# Reshaping a nanobody against a bacterial nuclear transport factor 2 family protein

Our target is a bacterial protein of the nuclear transport factor 2 family: MNTNENNNALVIAKAYFEAMANKDIEKLMTLVSDKVTTTSPLGNLEGRESFQNFAEGFARMINKLTLITAFGDNKEAVIVYHSNTIPVPDATVAEYIVVEDNKISSVQVIYDGTPFAAYAATQSKH

Our starting binder is a nanobody: QVQLVETGGGLVQPGGSLKLSCAASGSASNIDLAGWYRQAPGKQRELVATMFGGLATRSEDSVKGRFTISRDNAKNTVYLQMNSLKPEDTAVYYCNALEFGPGTLTYWGQGTQVTVSS

Computed backbone of the complex, before any changes:
Amino acid sequence: MNTNENNNALVIAKAYFEAMANKDIEKLMTLVSDKVTTTSPLGNLEGRESFQNFAEGFARMINKLTLITAFGDNKEAVIVYHSNTIPVPDATVAEYIVVEDNKISSVQVIYDGTPFAAYAATQSKH
Amino acid sequence: QVQLVETGGGLVQPGGSLKLSCAASGSASNIDLAGWYRQAPGKQRELVATMFGGLATRSEDSVKGRFTISRDNAKNTVYLQMNSLKPEDTAVYYCNALEFGPGTLTYWGQGTQVTVSS
């Protein structure tokens, strides 16, 4: 089967976003490789277990994710979405996604982390 | 019911190191945001370091490069490694943990004293 004709990474990235927005961790884990790497303003993760733990935590935070746009080809994609989470109700997030062997091999999460630190700082007053 | 207990504080000379522990007692919980805070005499309590999920996250500018938050793999224990301690780090250090959800649960420890003096 020739997956290059179907913008394989773009299709996988959209499925990834939908699974995450629906908090469907089981589906999400079918899309990532055993050695998936993730980079983000909050830190770096290696492997499926670390990715799953992060995704489960993120699912608890999500009020709503709304896709703004997605672009990609057979090997890589970018999704851009609005993120409404408990600590930060209004953030714009981009994720750069690389696909190898029909699985996500790396994700780079790009957003302004300052509002998350500000949320944590407000806890000092409680 | 989850309770947080800080340990590891004490008296140390400038340039020394301490490792604080924050243990969650009671039933297992999901700790989605963990933080270390400190309150020096006459000052307001301030954030020192945070961890979202299980990731090493952010140390505030005043302690950046010297203090590191971390978490035990198998336990509900959060740590603060404090290196190159200075007299201005003298404070009561508090652990905080949040579990996000429809009603976010917030937990505080009672604090542990760190004193840095020559």

We number each chain sequentially, without an antibody scheme. The site takes in two helical stretches of the target, N53 to M61 and F116 to S124, along with L42, L45, I86 and P87. The nanobody meets it with all three CDR loops and several framework residues.

Every structure and binding effect here comes from computation, not measurement. Each step mutates the best design so far, which we call the reference.

## Step 1: L98V

We begin in CDR3 with L98V, which is expected to leave affinity about the same. Leucine rests against target Y119 and Q123, while the shorter valine only grazes them, so close packing here seems dispensable. We keep leucine.

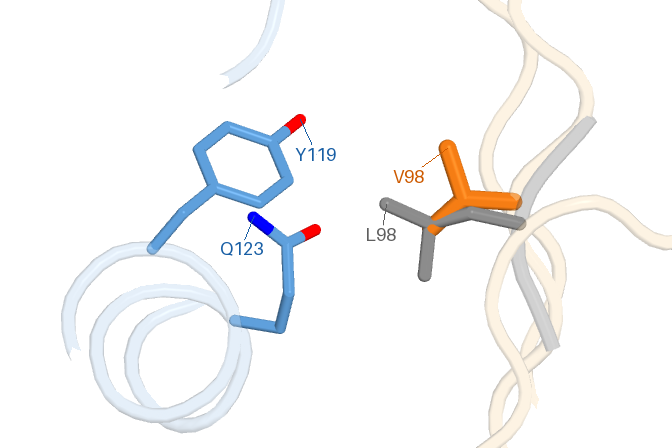
L98V beside target Y119 and Q123, with the old side chain gray, the new one orange and target residues blue. Only one of the repeated predictions is pictured each time, with dashes for its possible hydrogen bonds; the description keeps to bonds found in a majority of the models.

## Step 2: F100Y

F100Y, also in CDR3, is expected to reduce affinity sharply. Phenylalanine sits among target M61, I86, P87 and Y119, a largely nonpolar patch that may resist a hydroxyl. The variant cannot be placed reliably, so that remains a guess. The reference stands.

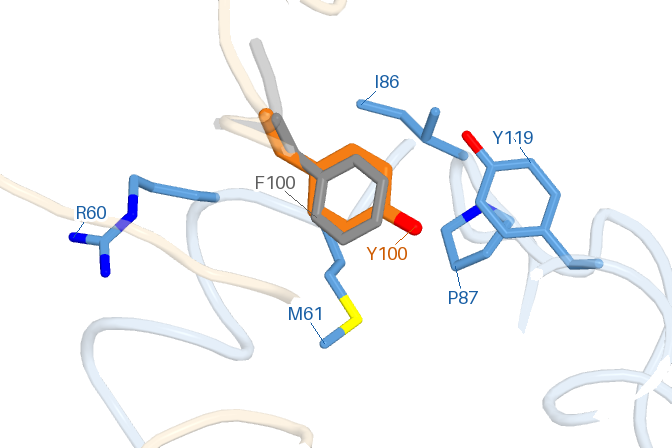
F100Y laid onto the earlier design's pose, with target R60, M61, I86, P87 and Y119.

## Step 3: A56L and L98I

Pair A56L in CDR2 with L98I, and predicted affinity hardly moves. Binder L56 skims target L42 and G43 just as alanine does, while binder I98 holds target Q123 but lets go of Y119. Neither mutation is kept.

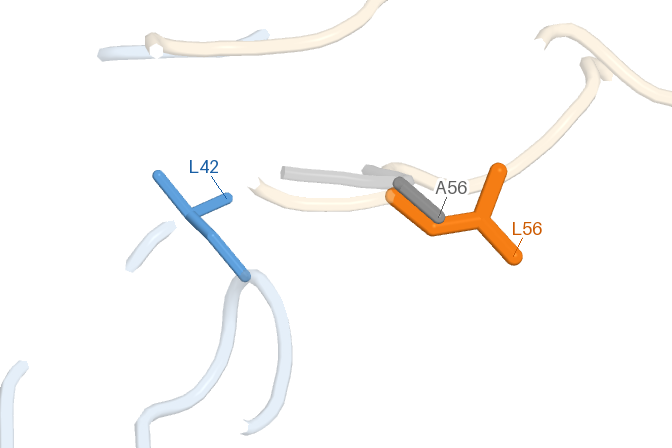
A56L beside target L42.

## Step 4: N30Y

In CDR1, N30Y is expected to reduce affinity. Both side chains lie against target R60, and binder Y37 even gains packing on target A120, so the contacts do not explain the loss. Asparagine stays.

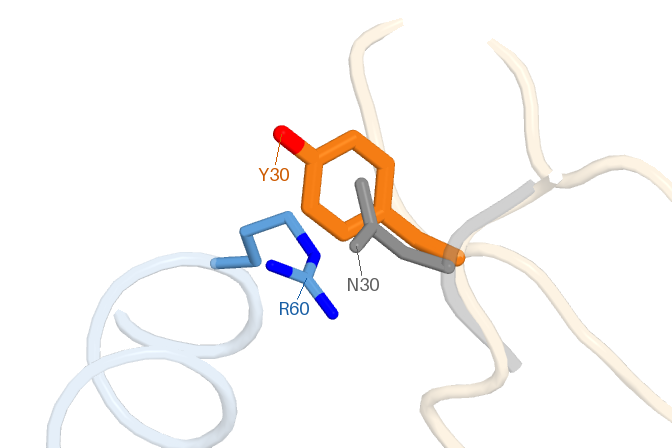
N30Y beside target R60.

## Step 5: T57G and L98I

Together, T57G in CDR2 and L98I are expected to enhance affinity. Glycine gives up threonine's faint contact with target L42, and isoleucine here retains both target Y119 and Q123. Elsewhere, binder N30 gains a hydrogen bond to target R60, and binder L33 leaves target A120. Glycine may relax the loop, but we cannot separate the two mutations. Both enter the reference.

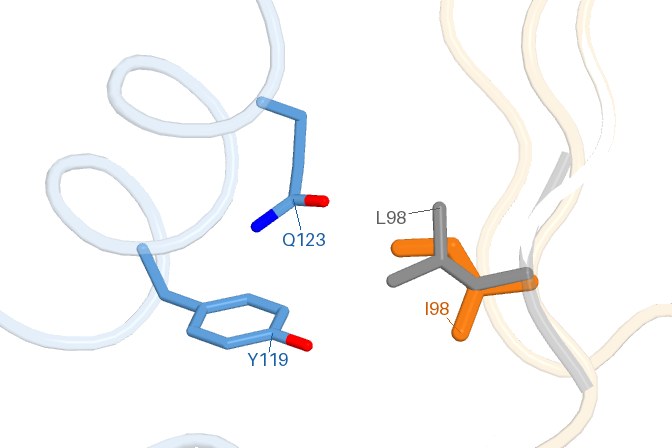
L98I beside target Y119 and Q123.

## Step 6: G53F

G53F, in CDR2, is expected to enhance affinity. Glycine makes no lasting contact, whereas the new ring lies against target F54, G57, F58 and M61, taking over the methionine from binder F52. An aromatic side chain plausibly covers helix surface that glycine leaves bare. We carry it forward.

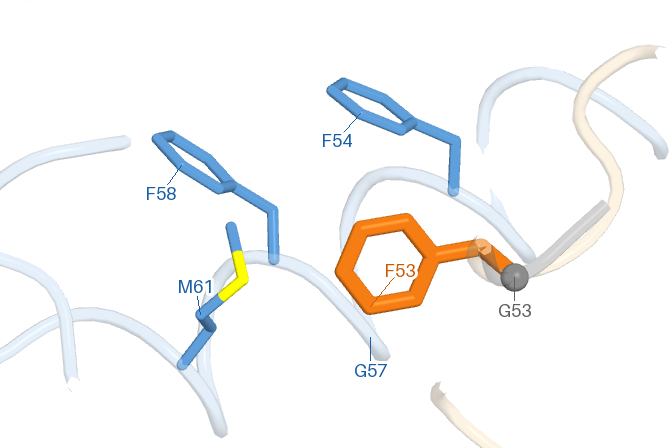
G53F with target F54, G57, F58 and M61.

## Step 7: L33P and G101N

Combining L33P in CDR1 with G101N in CDR3 brings a steep fall in expected affinity. In the reference, binder L33 meets target Y119, and binder G101 brushes target R60 and I86. The variant has no trustworthy pose. Either mutation could distort its loop, and we keep neither.

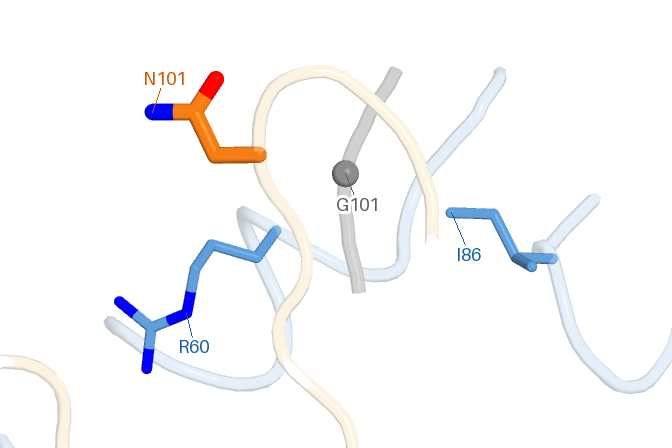
G101N laid onto the earlier design's pose, with target R60 and I86.

## Step 8: G101L

G101L alone is expected to reduce affinity. Leucine reaches target R60 more fully than glycine, but binder F53 loses target F54, F58 and M61, with binder F52 reclaiming the methionine. Bulk here seems to shift the neighboring interface, so glycine remains.

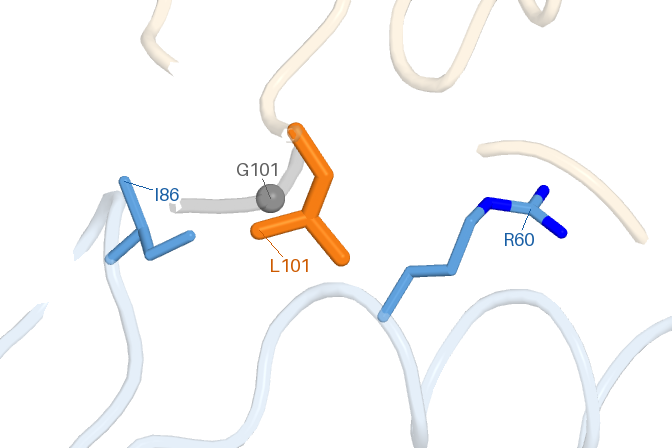
G101L beside target R60 and I86.

## Step 9: F100Y

On the current reference, F100Y lowers predicted affinity. Tyrosine preserves the ring's packing against target R60, M61, I86 and P87, but trades packing on Y119 for a hydrogen bond. That bond may not repay the cost of taking the hydroxyl out of water. We retain phenylalanine.

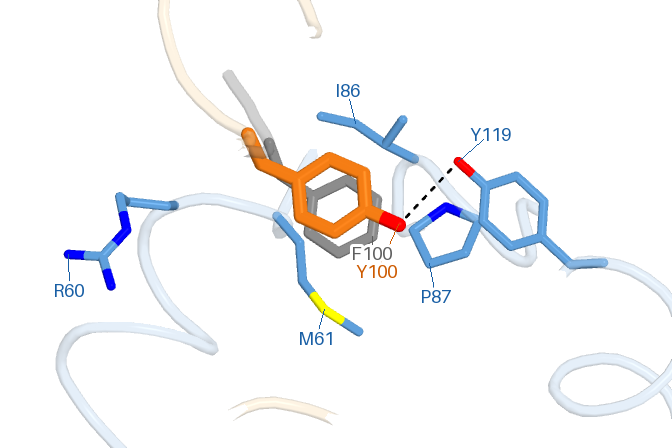
F100Y among target R60, M61, I86, P87 and Y119.

## Step 10: I98Y

I98Y is expected to reduce affinity greatly. Isoleucine by now packs only against target Q123, while tyrosine adds target Y119 and a hydrogen bond to Q123. Those contacts do not account for the drop, though the ring may be too bulky for a position that accepts smaller aliphatic residues. Isoleucine stays.

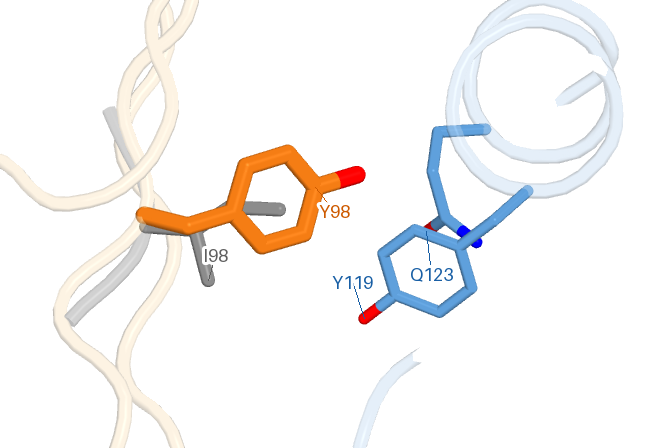
I98Y beside target Y119 and Q123.

## Step 11: T50A and L55V

Trimming CDR2 with T50A and L55V leaves expected affinity roughly level. Alanine loosens threonine's contact with target A120, and valine keeps target L42, G43 and L45 but loses leucine's reach to F54. The interface seems to tolerate both losses, and the reference is unchanged.

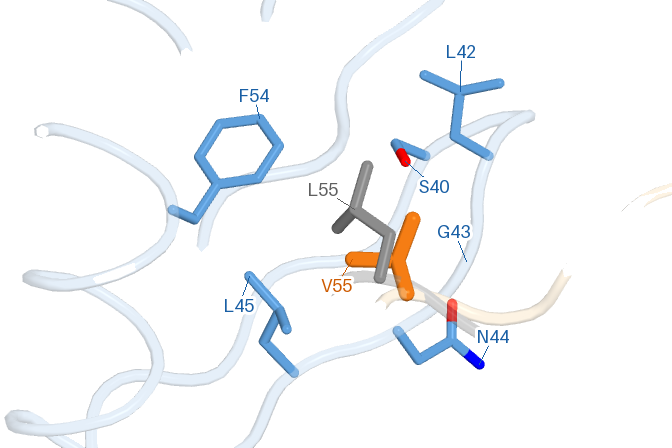
L55V with target S40, L42, G43, N44, L45 and F54.

## Step 12: D32Q

With D32Q in CDR1, we expect a large reduction in affinity. Aspartate forms a salt bridge with target R60, whereas neutral glutamine simply rests against target G57 and R60. Binder F53 also slips off target F54, G57 and F58. The charge pair probably anchors this side of the interface, and we keep it.

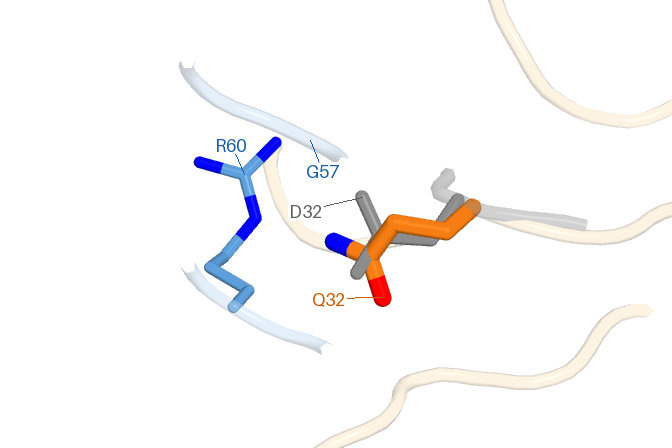
D32Q beside target G57 and R60.

## Step 13: F100G

F100G is expected to reduce affinity severely. The ring's broad contact shrinks to a light touch on target R60 and M61, and binder L47, T50 and I98 lose their packing on target A121, A120 and Q123, respectively. Binder F52 picks up target Y119, and binder A56 makes a backbone hydrogen bond with target N44, but these apparently cannot compensate. The reference holds.

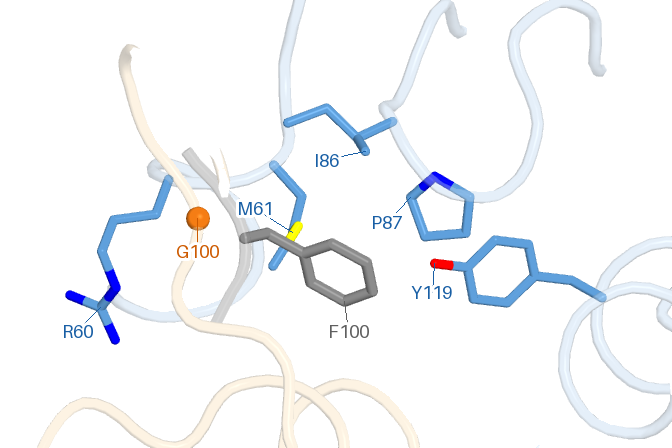
F100G among target R60, M61, I86, P87 and Y119.

## Step 14: R58L

Back in CDR2, R58L is expected to enhance affinity. Arginine only grazes target A117, and leucine lightly touches both A117 and L42. Such faint contacts explain little, although an uncharged side chain may suit these nonpolar neighbors better. Leucine joins the reference.

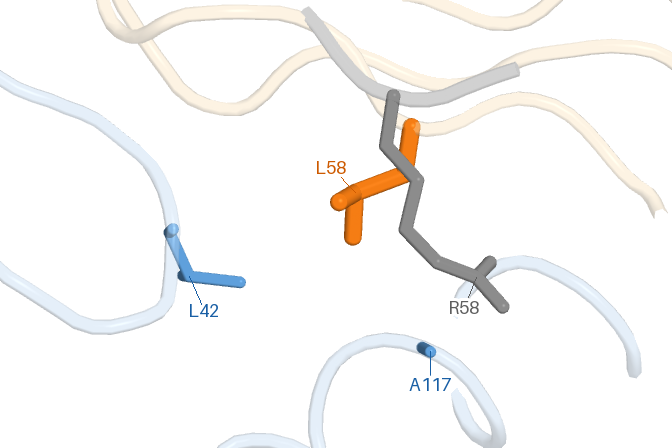
R58L beside target L42 and A117.

## Step 15: A56F

Predicted affinity falls with A56F. Alanine skims target L42 and G43, while phenylalanine presses on both, plus target L45 and F54. Binder L55 gives up target L42 and G43 and meets N53, and binder W108 gains a hydrogen bond to the backbone of target H126. The ring seems to compete with its neighbor for the same surface, so alanine stays.

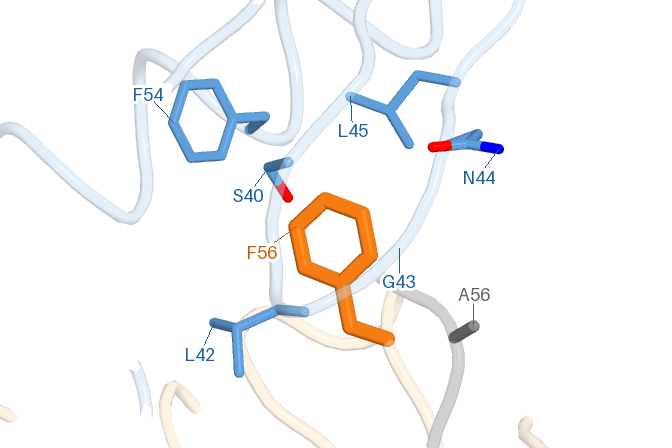
A56F with target S40, L42, G43, N44, L45 and F54.

## Step 16: F53Y

F53Y is expected to make little difference to affinity. The ring leaves target F54, G57, F58 and M61 for target N53. Binder L55 loses target G43 and L45, and binder F100 loses target R60. Binder L33 and F52 gain target A120 and P87, respectively, perhaps balancing things out. We keep phenylalanine, though its exact contacts appear replaceable.

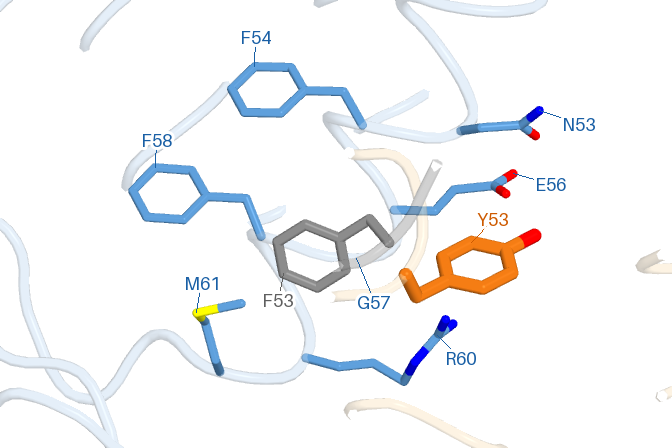
F53Y with target N53, F54, E56, G57, F58, R60 and M61.

## Step 17: G57Y

G57Y, in the binder's CDR2, carries a heavy cost in expected affinity. Tyrosine reaches target A117 where glycine has no stable contact, so lost packing is not the explanation. The loop may simply accommodate a large ring poorly. Glycine remains.

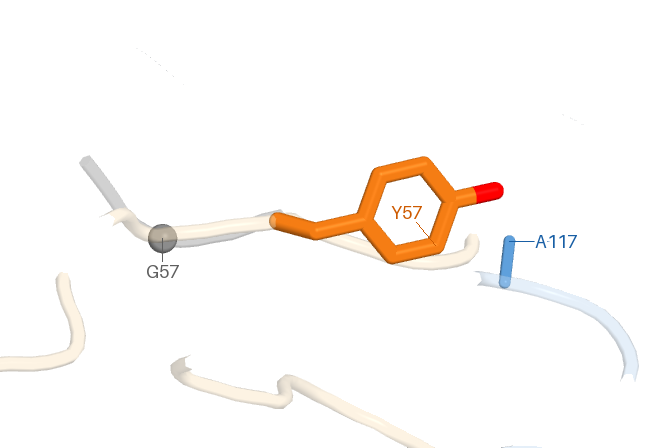
Binder G57Y beside target A117.

## Step 18: F100V

F100V is expected to reduce affinity markedly. Valine keeps target M61 but loses R60, I86, P87 and Y119, and binder R45 loses a hydrogen bond to the backbone of target S124. Being nonpolar seems insufficient without the ring's reach, and we stay with phenylalanine.

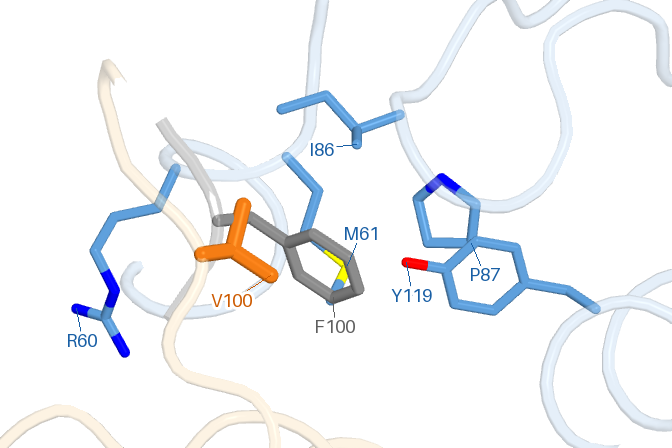
F100V among target R60, M61, I86, P87 and Y119.

## G53F, T57G, R58L and L98I together

The best design overall is the reference from step 14, with far higher expected affinity than the start and a confidently modelled interface. Here is its sequence: QVQLVETGGGLVQPGGSLKLSCAASGSASNIDLAGWYRQAPGKQRELVATMFFGLAGLSEDSVKGRFTISRDNAKNTVYLQMNSLKPEDTAVYYCNAIEFGPGTLTYWGQGTQVTVSS

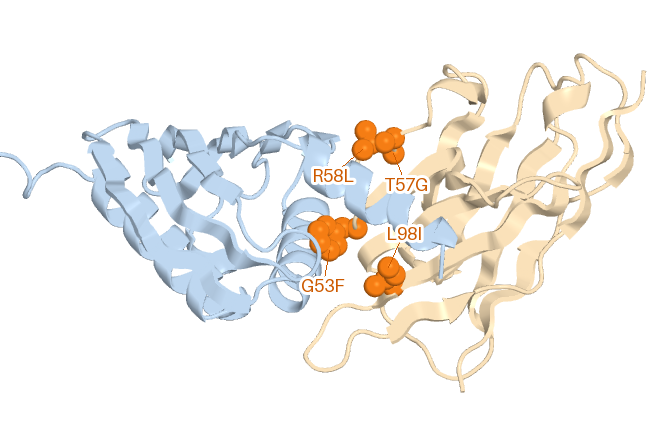
The whole final complex, with the target pale blue, the binder pale orange and side chains that differ from the start as orange spheres.

So what does this target want? The predictions favor phenylalanine at binder position 100, against target M61, I86, P87 and Y119, and aspartate at binder position 32, paired with target R60. They favor an aromatic ring at binder position 53 and leucine over arginine at 58. Glycine at binder position 57 and isoleucine at 98 are favored as a pair.

Around these, binder F52 and L55 cover target L42 and its surroundings, while framework Y37, R45, L47 and W108 hold the target from A120 to H126. Those framework contacts are modelled, but no mutation tests them.

On the binder, the predictions argue against shrinking F100 or giving it a hydroxyl, neutralizing D32, enlarging G101, or placing aromatic rings at 30, 56, 57 or 98. Several of those rings add contacts yet lower predicted affinity, so judge each new contact by how well the side chain fits among its neighbors.